Engineer: The target is hexulose-6-phosphate synthase from Subtercola sp. Z020, possibly just one domain of it.

Target sequence: MSDENADTHLSPHHRDTLEKILSHPVSHNVEWSSARKLLEAAGEVTVRHDGKMVVTLGGETEVFEDFGRKDLDTQQIVDLRRMLHAAGYGRTD

Starting minibinder: HSLKEKIREAMKDLIKKFKKEAKKELKKNPEKKEYFKITQLEFEYLAKKPDLGFFKHTMEDAKAVSPKVYKKLEKHSKKILKLLEKLQ

Predicted starting complex, target first:
Amino acid sequence: MSDENADTHLSPHHRDTLEKILSHPVSHNVEWSSARKLLEAAGEVTVRHDGKMVVTLGGETEVFEDFGRKDLDTQQIVDLRRMLHAAGYGRTD
Amino acid sequence: HSLKEKIREAMKDLIKKFKKEAKKELKKNPEKKEYFKITQLEFEYLAKKPDLGFFKHTMEDAKAVSPKVYKKLEKHSKKILKLLEKLQ
Repeated sequence: MSDENADTHLSPHHRDTLEKILSHPVSHNVEWSSARKLLEAAGEVTVRHDGKMVVTLGGETEVFEDFGRKDLDTQQIVDLRRMLHAAGYGRTD
Repeated sequence: HSLKEKIREAMKDLIKKFKKEAKKELKKNPEKKEYFKITQLEFEYLAKKPDLGFFKHTMEDAKAVSPKVYKKLEKHSKKILKLLEKLQ
């Protein structure tokens, strides 16, 4: 599937979350409830029986823990920024 | 040395310079700690998996967090940008 059409699939709420994750400087108040909805819209999200979240996006797969917290932690933000960029979001080329 | 190896070495130099300058700024501006940690992690990823677009993205982060630190990285960043453009 073409990554170049990903933004046209997103709701206004998803786009707000995307901009927040990819902002310069990064926002440290990115809520998991919003990020999960974005990831479900942009990729695939599966919660394993052990309580870990598996996200596949742009050919990348990452496993997230502790997604019941209100906000993403630092490493989670970095991982999401990498995945979203790999999927074609936030490109400035 | 291969192009990817040249980029890795240049990224290591940039990361070393970034850590030094960020440490200096954190003495006066400790609230930037999380922002600098994010920028460092992104540079470390780029050293392993070079990407022109993500490098530009990470340099914009550094600039937004600290124009002073960004300025100290200009020479390193110009070298890396030239190498990454060749990788494309």

Analyst: All structures and outcomes here are computed predictions, and none has been confirmed by experiment.

Engineer: What does F54V do, in the binder's third helix?

Analyst: Predicted affinity decreases. F54 lies against target R81, R82 and H85, and a broad ring suits arginine and histidine side chains. Valine probably covers too little of that surface, though this design cannot be placed reliably on the target. The starting sequence remains our template, the best design so far.

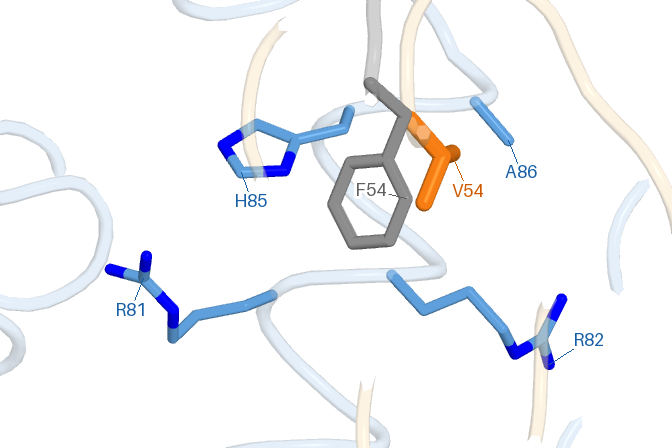
F54V near target R81, R82, H85 and A86, with the old side chain gray, the new one orange and target residues blue. Each close-up shows one of several predicted models, with close polar atoms joined by dashes; a bond that most other predictions lack is treated as absent in the text.

Engineer: And F54T at the same position?

Analyst: It also comes out behind in the prediction, again with an uncertain binding mode. Threonine is about valine's size, and its hydroxyl apparently cannot make up for the missing ring. F54 stays.

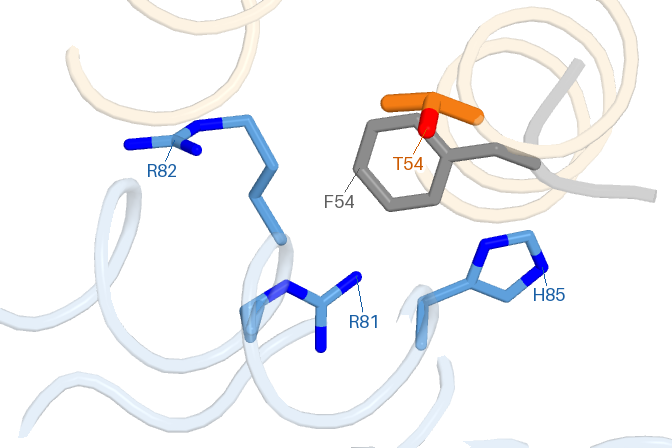
F54T with target R81, R82 and H85.

Engineer: What about G53H, next door?

Analyst: That is predicted to be beneficial. Glycine only grazes target H85, whereas histidine reaches R91 in a target loop. The added contact plausibly outweighs binder A64 losing touch with target P25, and replacing glycine may also steady the helix. G53H joins the template.

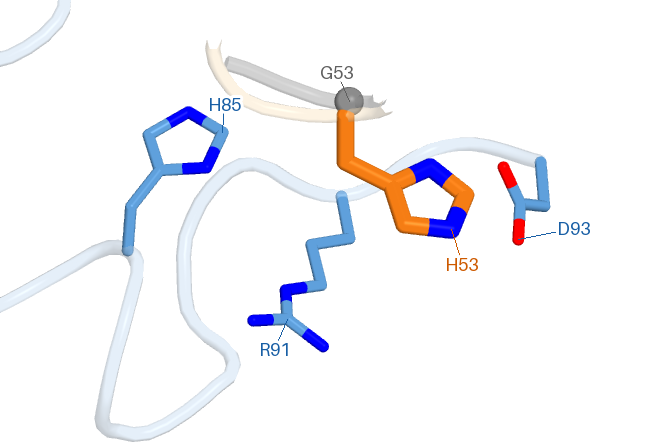
G53H with target H85, R91 and D93.

Engineer: How does I38D fare, in the second helix?

Analyst: Computed binding goes down sharply. I38 nestles against target V26, T74 and V78, a largely nonpolar patch. The mutant has no dependable pose to inspect, but burying a carboxylate there would probably cost both hydration and hydrophobic packing. We keep I38.

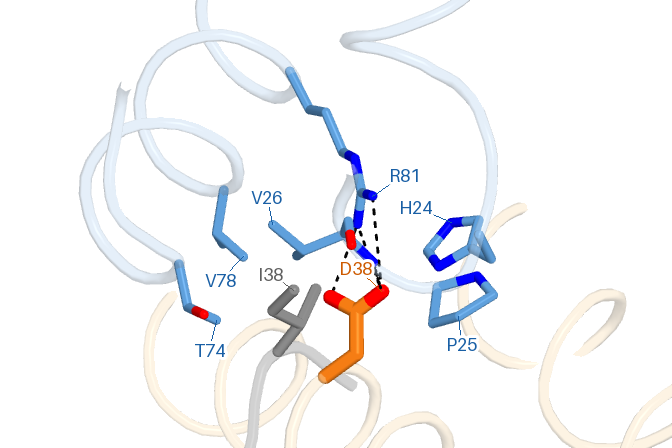
I38D with target H24, P25, V26, T74, V78 and R81.

Engineer: Suppose K37R, L41F and E42D go into that helix together.

Analyst: The design falls far behind in the prediction. In the template, K37 rests on target T74, L41 and E42 touch target V78, and E42 forms a salt bridge with target R81. A bulkier residue 41 might crowd the site, or a shorter acid might miss the arginine. With no reliable pose and everything changed at once, the cause stays open, and none is kept.

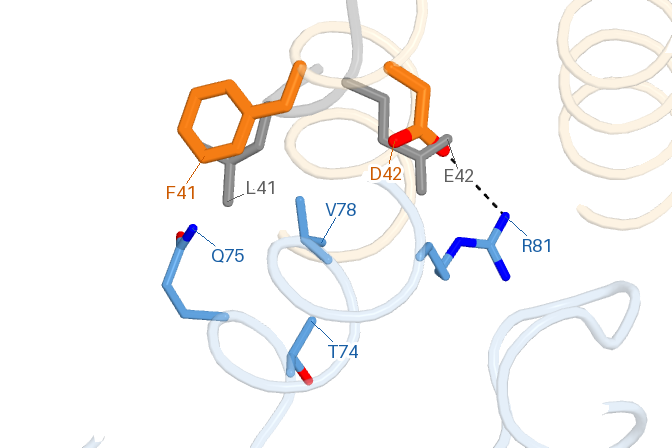
L41F and E42D with target T74, Q75, V78 and R81.

Engineer: What happens with E34D, Y35K and I38F, also in the second helix?

Analyst: Together they are predicted to be deleterious. The shorter D34 loses the hydrogen bond to target T74 and only brushes target H28. K35 keeps target P25 but gives up the tyrosine's contacts with V26 and H28. F38 spreads farther than isoleucine, adding target I77 and R81. The losses may outweigh that gain, or the ring may fit poorly. The template stands.

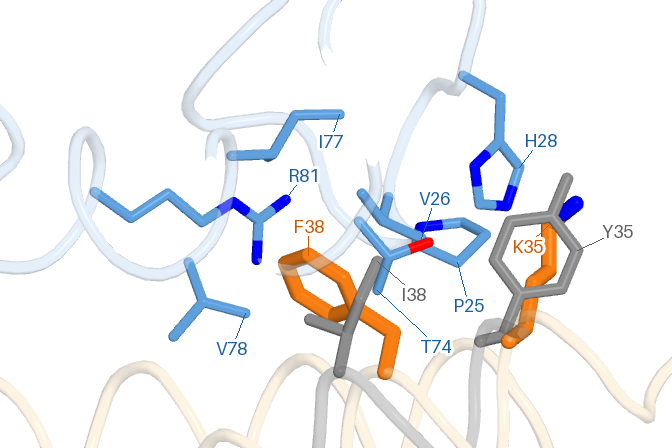
I38F and Y35K with target P25, V26, H28, T74, I77, V78 and R81.

Engineer: Does K19E, in the first helix, matter?

Analyst: It is predicted to be neutral. Neither lysine nor glutamate makes lasting contact with the target from here. Elsewhere, binder H57 picks up target L22 and binder Y35 loses its hydrogen bond to target H28, with no net effect. K19 stays.

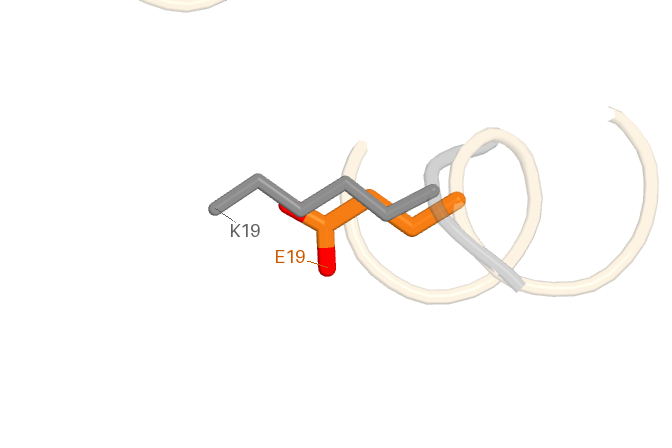
K19E, with no target residue close enough to be drawn.

Engineer: Back in the third helix, what does H57F do?

Analyst: Predicted affinity increases greatly. The histidine sits against target H24, R81 and H85 and hydrogen bonds to R81. Phenylalanine gives up that bond, keeps those neighbors and adds target L22. This suggests that the site rewards a nonpolar ring more than a polar bond. The template now carries G53H and H57F.

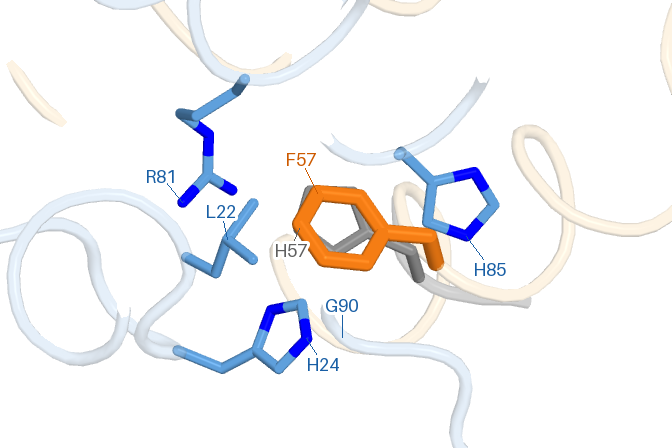
H57F with target L22, H24, R81, H85 and G90.

Engineer: And K49R, in the loop before that helix?

Analyst: Computed binding goes down. K49 has no persistent partner in this template, while arginine brings its positive charge close to target R82. Repulsion may contribute, and new hydrogen bonds from binder D61 to target H24 and the V26 backbone do not rescue the design. The template is unchanged.

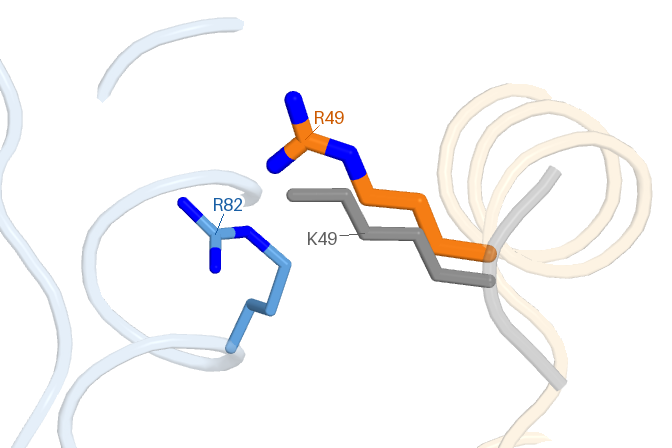
K49R with target R82.

Engineer: What about D61M, in the third helix?

Analyst: The prediction is essentially level. Aspartate hydrogen bonds to target H24 and makes a salt bridge with target R81. Methionine instead lies against target H24 and P25, so nonpolar packing seems to trade about evenly for the polar bonds. The template keeps D61.

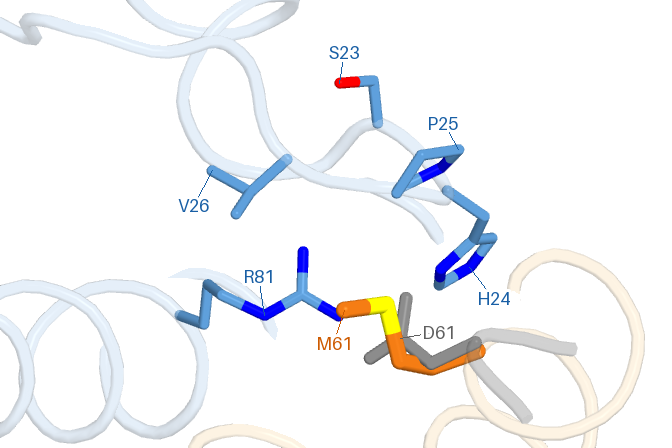
D61M with target S23, H24, P25, V26 and R81.

Engineer: What if D61M comes with Y45E in the second helix and D51S in the loop?

Analyst: That design comes out behind in the prediction. Y45 rests on target R82, but E45 ends up near the like charge of target D79. Residue 51 has no stable contact either way, and M61 again meets target H24 and P25. Binder K49 pairs with target E60 but also approaches R82, and binder Y35 leaves target V26. Since D61M alone is neutral, Y45E is a reasonable suspect. None is adopted.

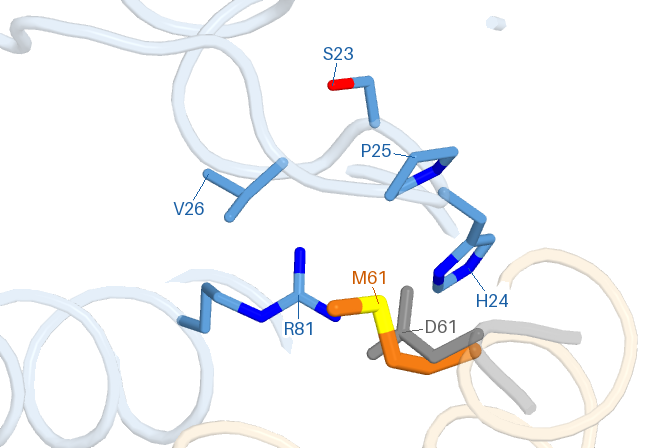
D61M in the combined design, with target S23, H24, P25, V26 and R81.

Engineer: Then how does Y45E do alone?

Analyst: Predicted affinity decreases here too, even though the glutamate now touches target R82 and forms a salt bridge with it. Binder K49 again comes near that arginine. I infer that tyrosine's flat ring is worth more than an acid here, perhaps because water weakens an exposed ion pair. Y45 stays.

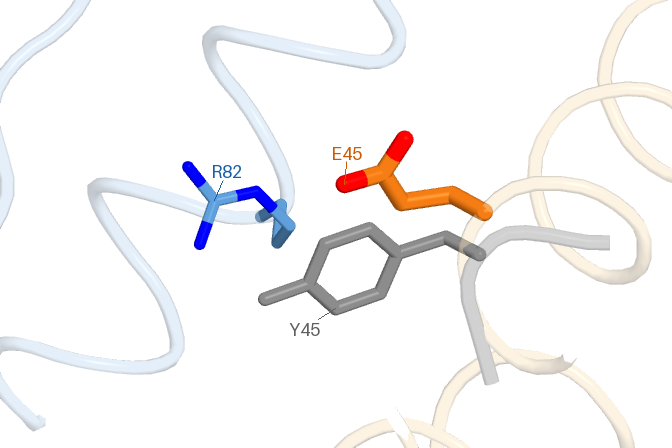
Y45E with target R82.

Engineer: What does E34P do to the second helix?

Analyst: It is predicted to be strongly deleterious. E34 lies against target T74 and hydrogen bonds to it, while proline contacts target H28 instead. Proline also lacks a backbone NH and may distort the helix, which could add to the cost. Binder D61 gains a hydrogen bond to the target's V26 backbone, but the template keeps E34.

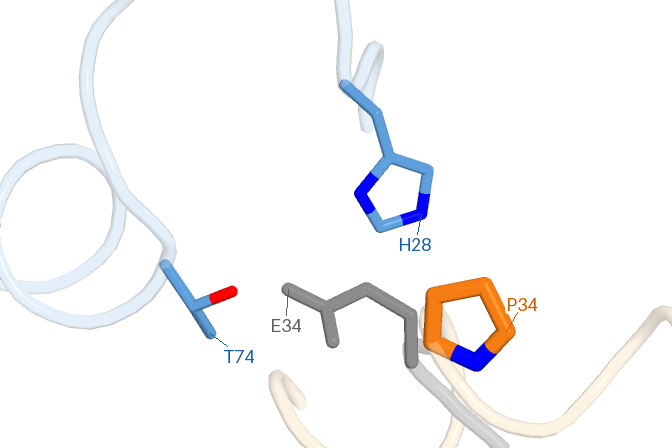
E34P with target H28 and T74.

Engineer: How about F54I, a larger aliphatic residue than valine?

Analyst: Computed binding goes down. In this template F54 spans target R82 and H85, and isoleucine retains only H85. Valine, threonine and isoleucine all branch close to the backbone and lack a ring, so shorter reach and a poorer fit to the helix could both matter. F54 remains.

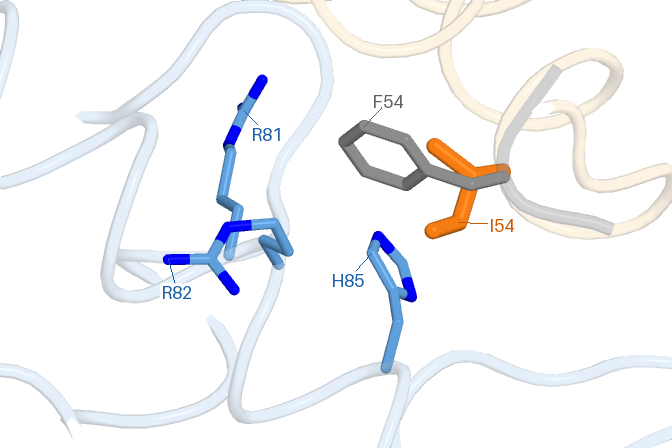
F54I with target R81, R82 and H85.

Engineer: What comes of F43L in the second helix, with F57H and D61F in the third?

Analyst: The combination is predicted to be neutral. Residue 43 makes no regular target contact. H57 regains its hydrogen bond to target R81 and keeps H85, but loses L22 and H24. F61 exchanges aspartate's polar bonds for packing against target P25 and R81. Binder E34 gains target V26 and S27, while binder E60 and A64 leave target H24. Something apparently offsets undoing H57F, possibly the ring at 61, but it is not tested alone. The template holds.

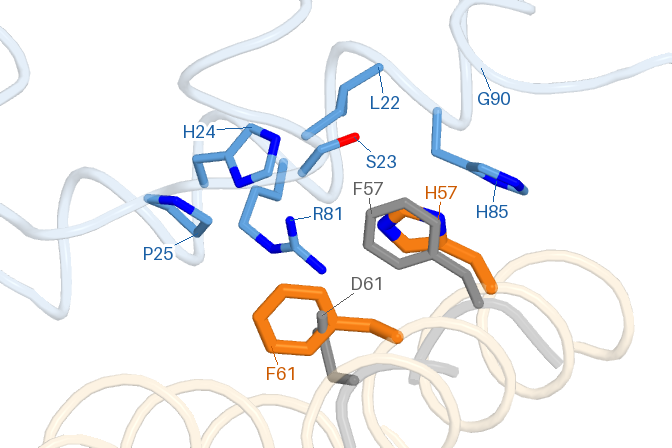
F57H and D61F with target L22, S23, H24, P25, R81, H85 and G90.

Engineer: And F54W, F57W and D61Y together along the third helix?

Analyst: Predicted affinity decreases steeply. Both tryptophans keep the phenylalanines' neighbors, and W57 adds a hydrogen bond to target H24. Y61 loses the salt bridge but covers target H24, P25, V26 and R81, while binder E60 leaves H24. These contacts do not explain so large a drop. Crowding among the big rings is one possibility. All are discarded.

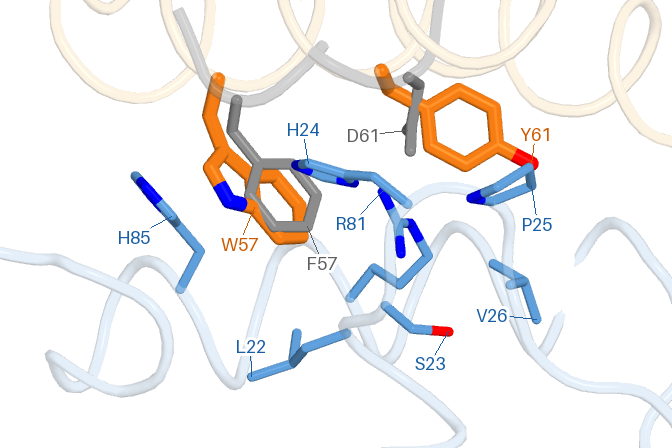
F57W and D61Y with target L22, S23, H24, P25, V26, R81 and H85.

Engineer: What about K17E, in the first helix?

Analyst: Computed binding is about unchanged. As at position 19, neither side chain engages the target consistently, which probably explains why reversing the charge matters so little. K17 stays.

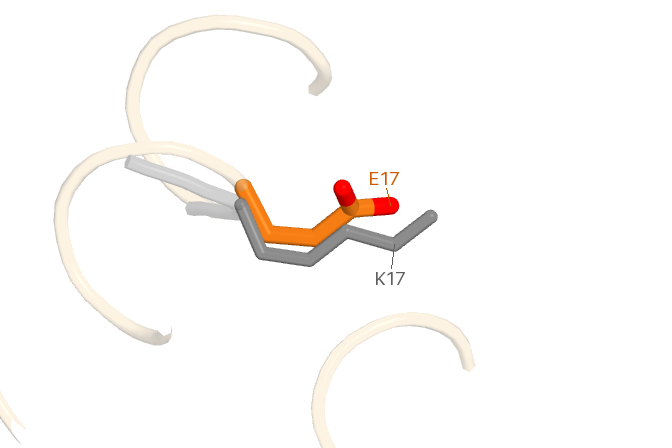
K17E, with no target residue close enough to be drawn.

Engineer: How does Y35N in the second helix fare when combined with K49R and D61M?

Analyst: This design comes out ahead in the prediction. N35 gives up target H28, stays against P25 and V26, and hydrogen bonds to the V26 backbone. M61 replaces aspartate's polar bonds with packing against target H24, P25 and R81. R49 has no regular contact, and the clash of charges with target R82 is absent. The backbone of binder F57 gains a hydrogen bond to target H24, while binder E60 leaves it.

Alone, K49R is deleterious and D61M neutral in the predictions, so the gain could come from Y35N or from the mutations acting together. All three enter the template.

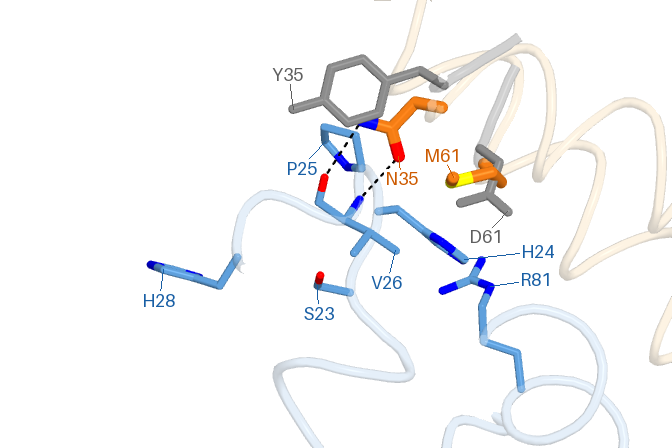
D61M and Y35N with target S23, H24, P25, V26, H28 and R81.

Engineer: Which design is best overall?

Analyst: That one, carrying Y35N, K49R, G53H, H57F and D61M. Its predicted affinity is far above the starting design's, and its interface is modelled with confidence.

Final minibinder: HSLKEKIREAMKDLIKKFKKEAKKELKKNPEKKENFKITQLEFEYLAKRPDLHFFKFTMEMAKAVSPKVYKKLEKHSKKILKLLEKLQ

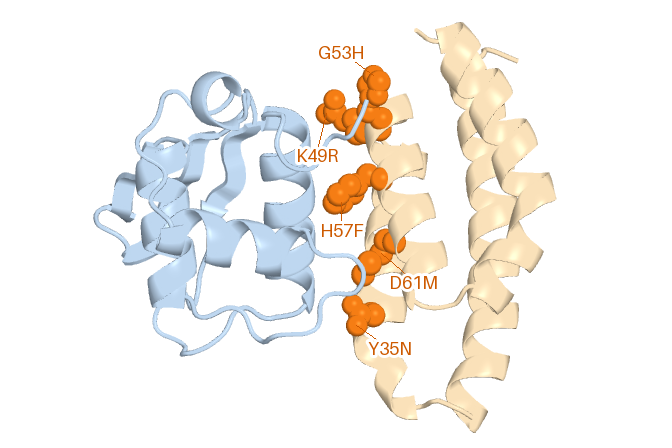
The whole final complex, with the target pale blue, the binder pale orange and side chains that differ from the start as orange spheres.

Engineer: So what does this target want from a binder?

Analyst: The predictions favor nonpolar packing from the second and third helices, bordered by polar contacts. On the third, they favor phenylalanine at 57 against target L22, H24, R81 and H85, and at 54 against R82 and H85. Histidine suits 53, where in the final model it hydrogen bonds to target R91 and D93. Position 61 accepts aspartate or methionine beside target H24 and R81.

On the second helix, the favored design has hydrophobic I38 and L41 over target V78, Y45 on target R82, and glutamates at 34 and 42 reaching target T74 and R81. N35 bonds to the target's V26 backbone, though its benefit is seen only in combination.

The predictions argue against an acid at 38 or 45, proline at 34, valine, threonine or isoleucine at 54, and enlarging the rings at 54 and 57 while adding another at 61. They also suggest keeping positive charge from the binder's loop away from target R82.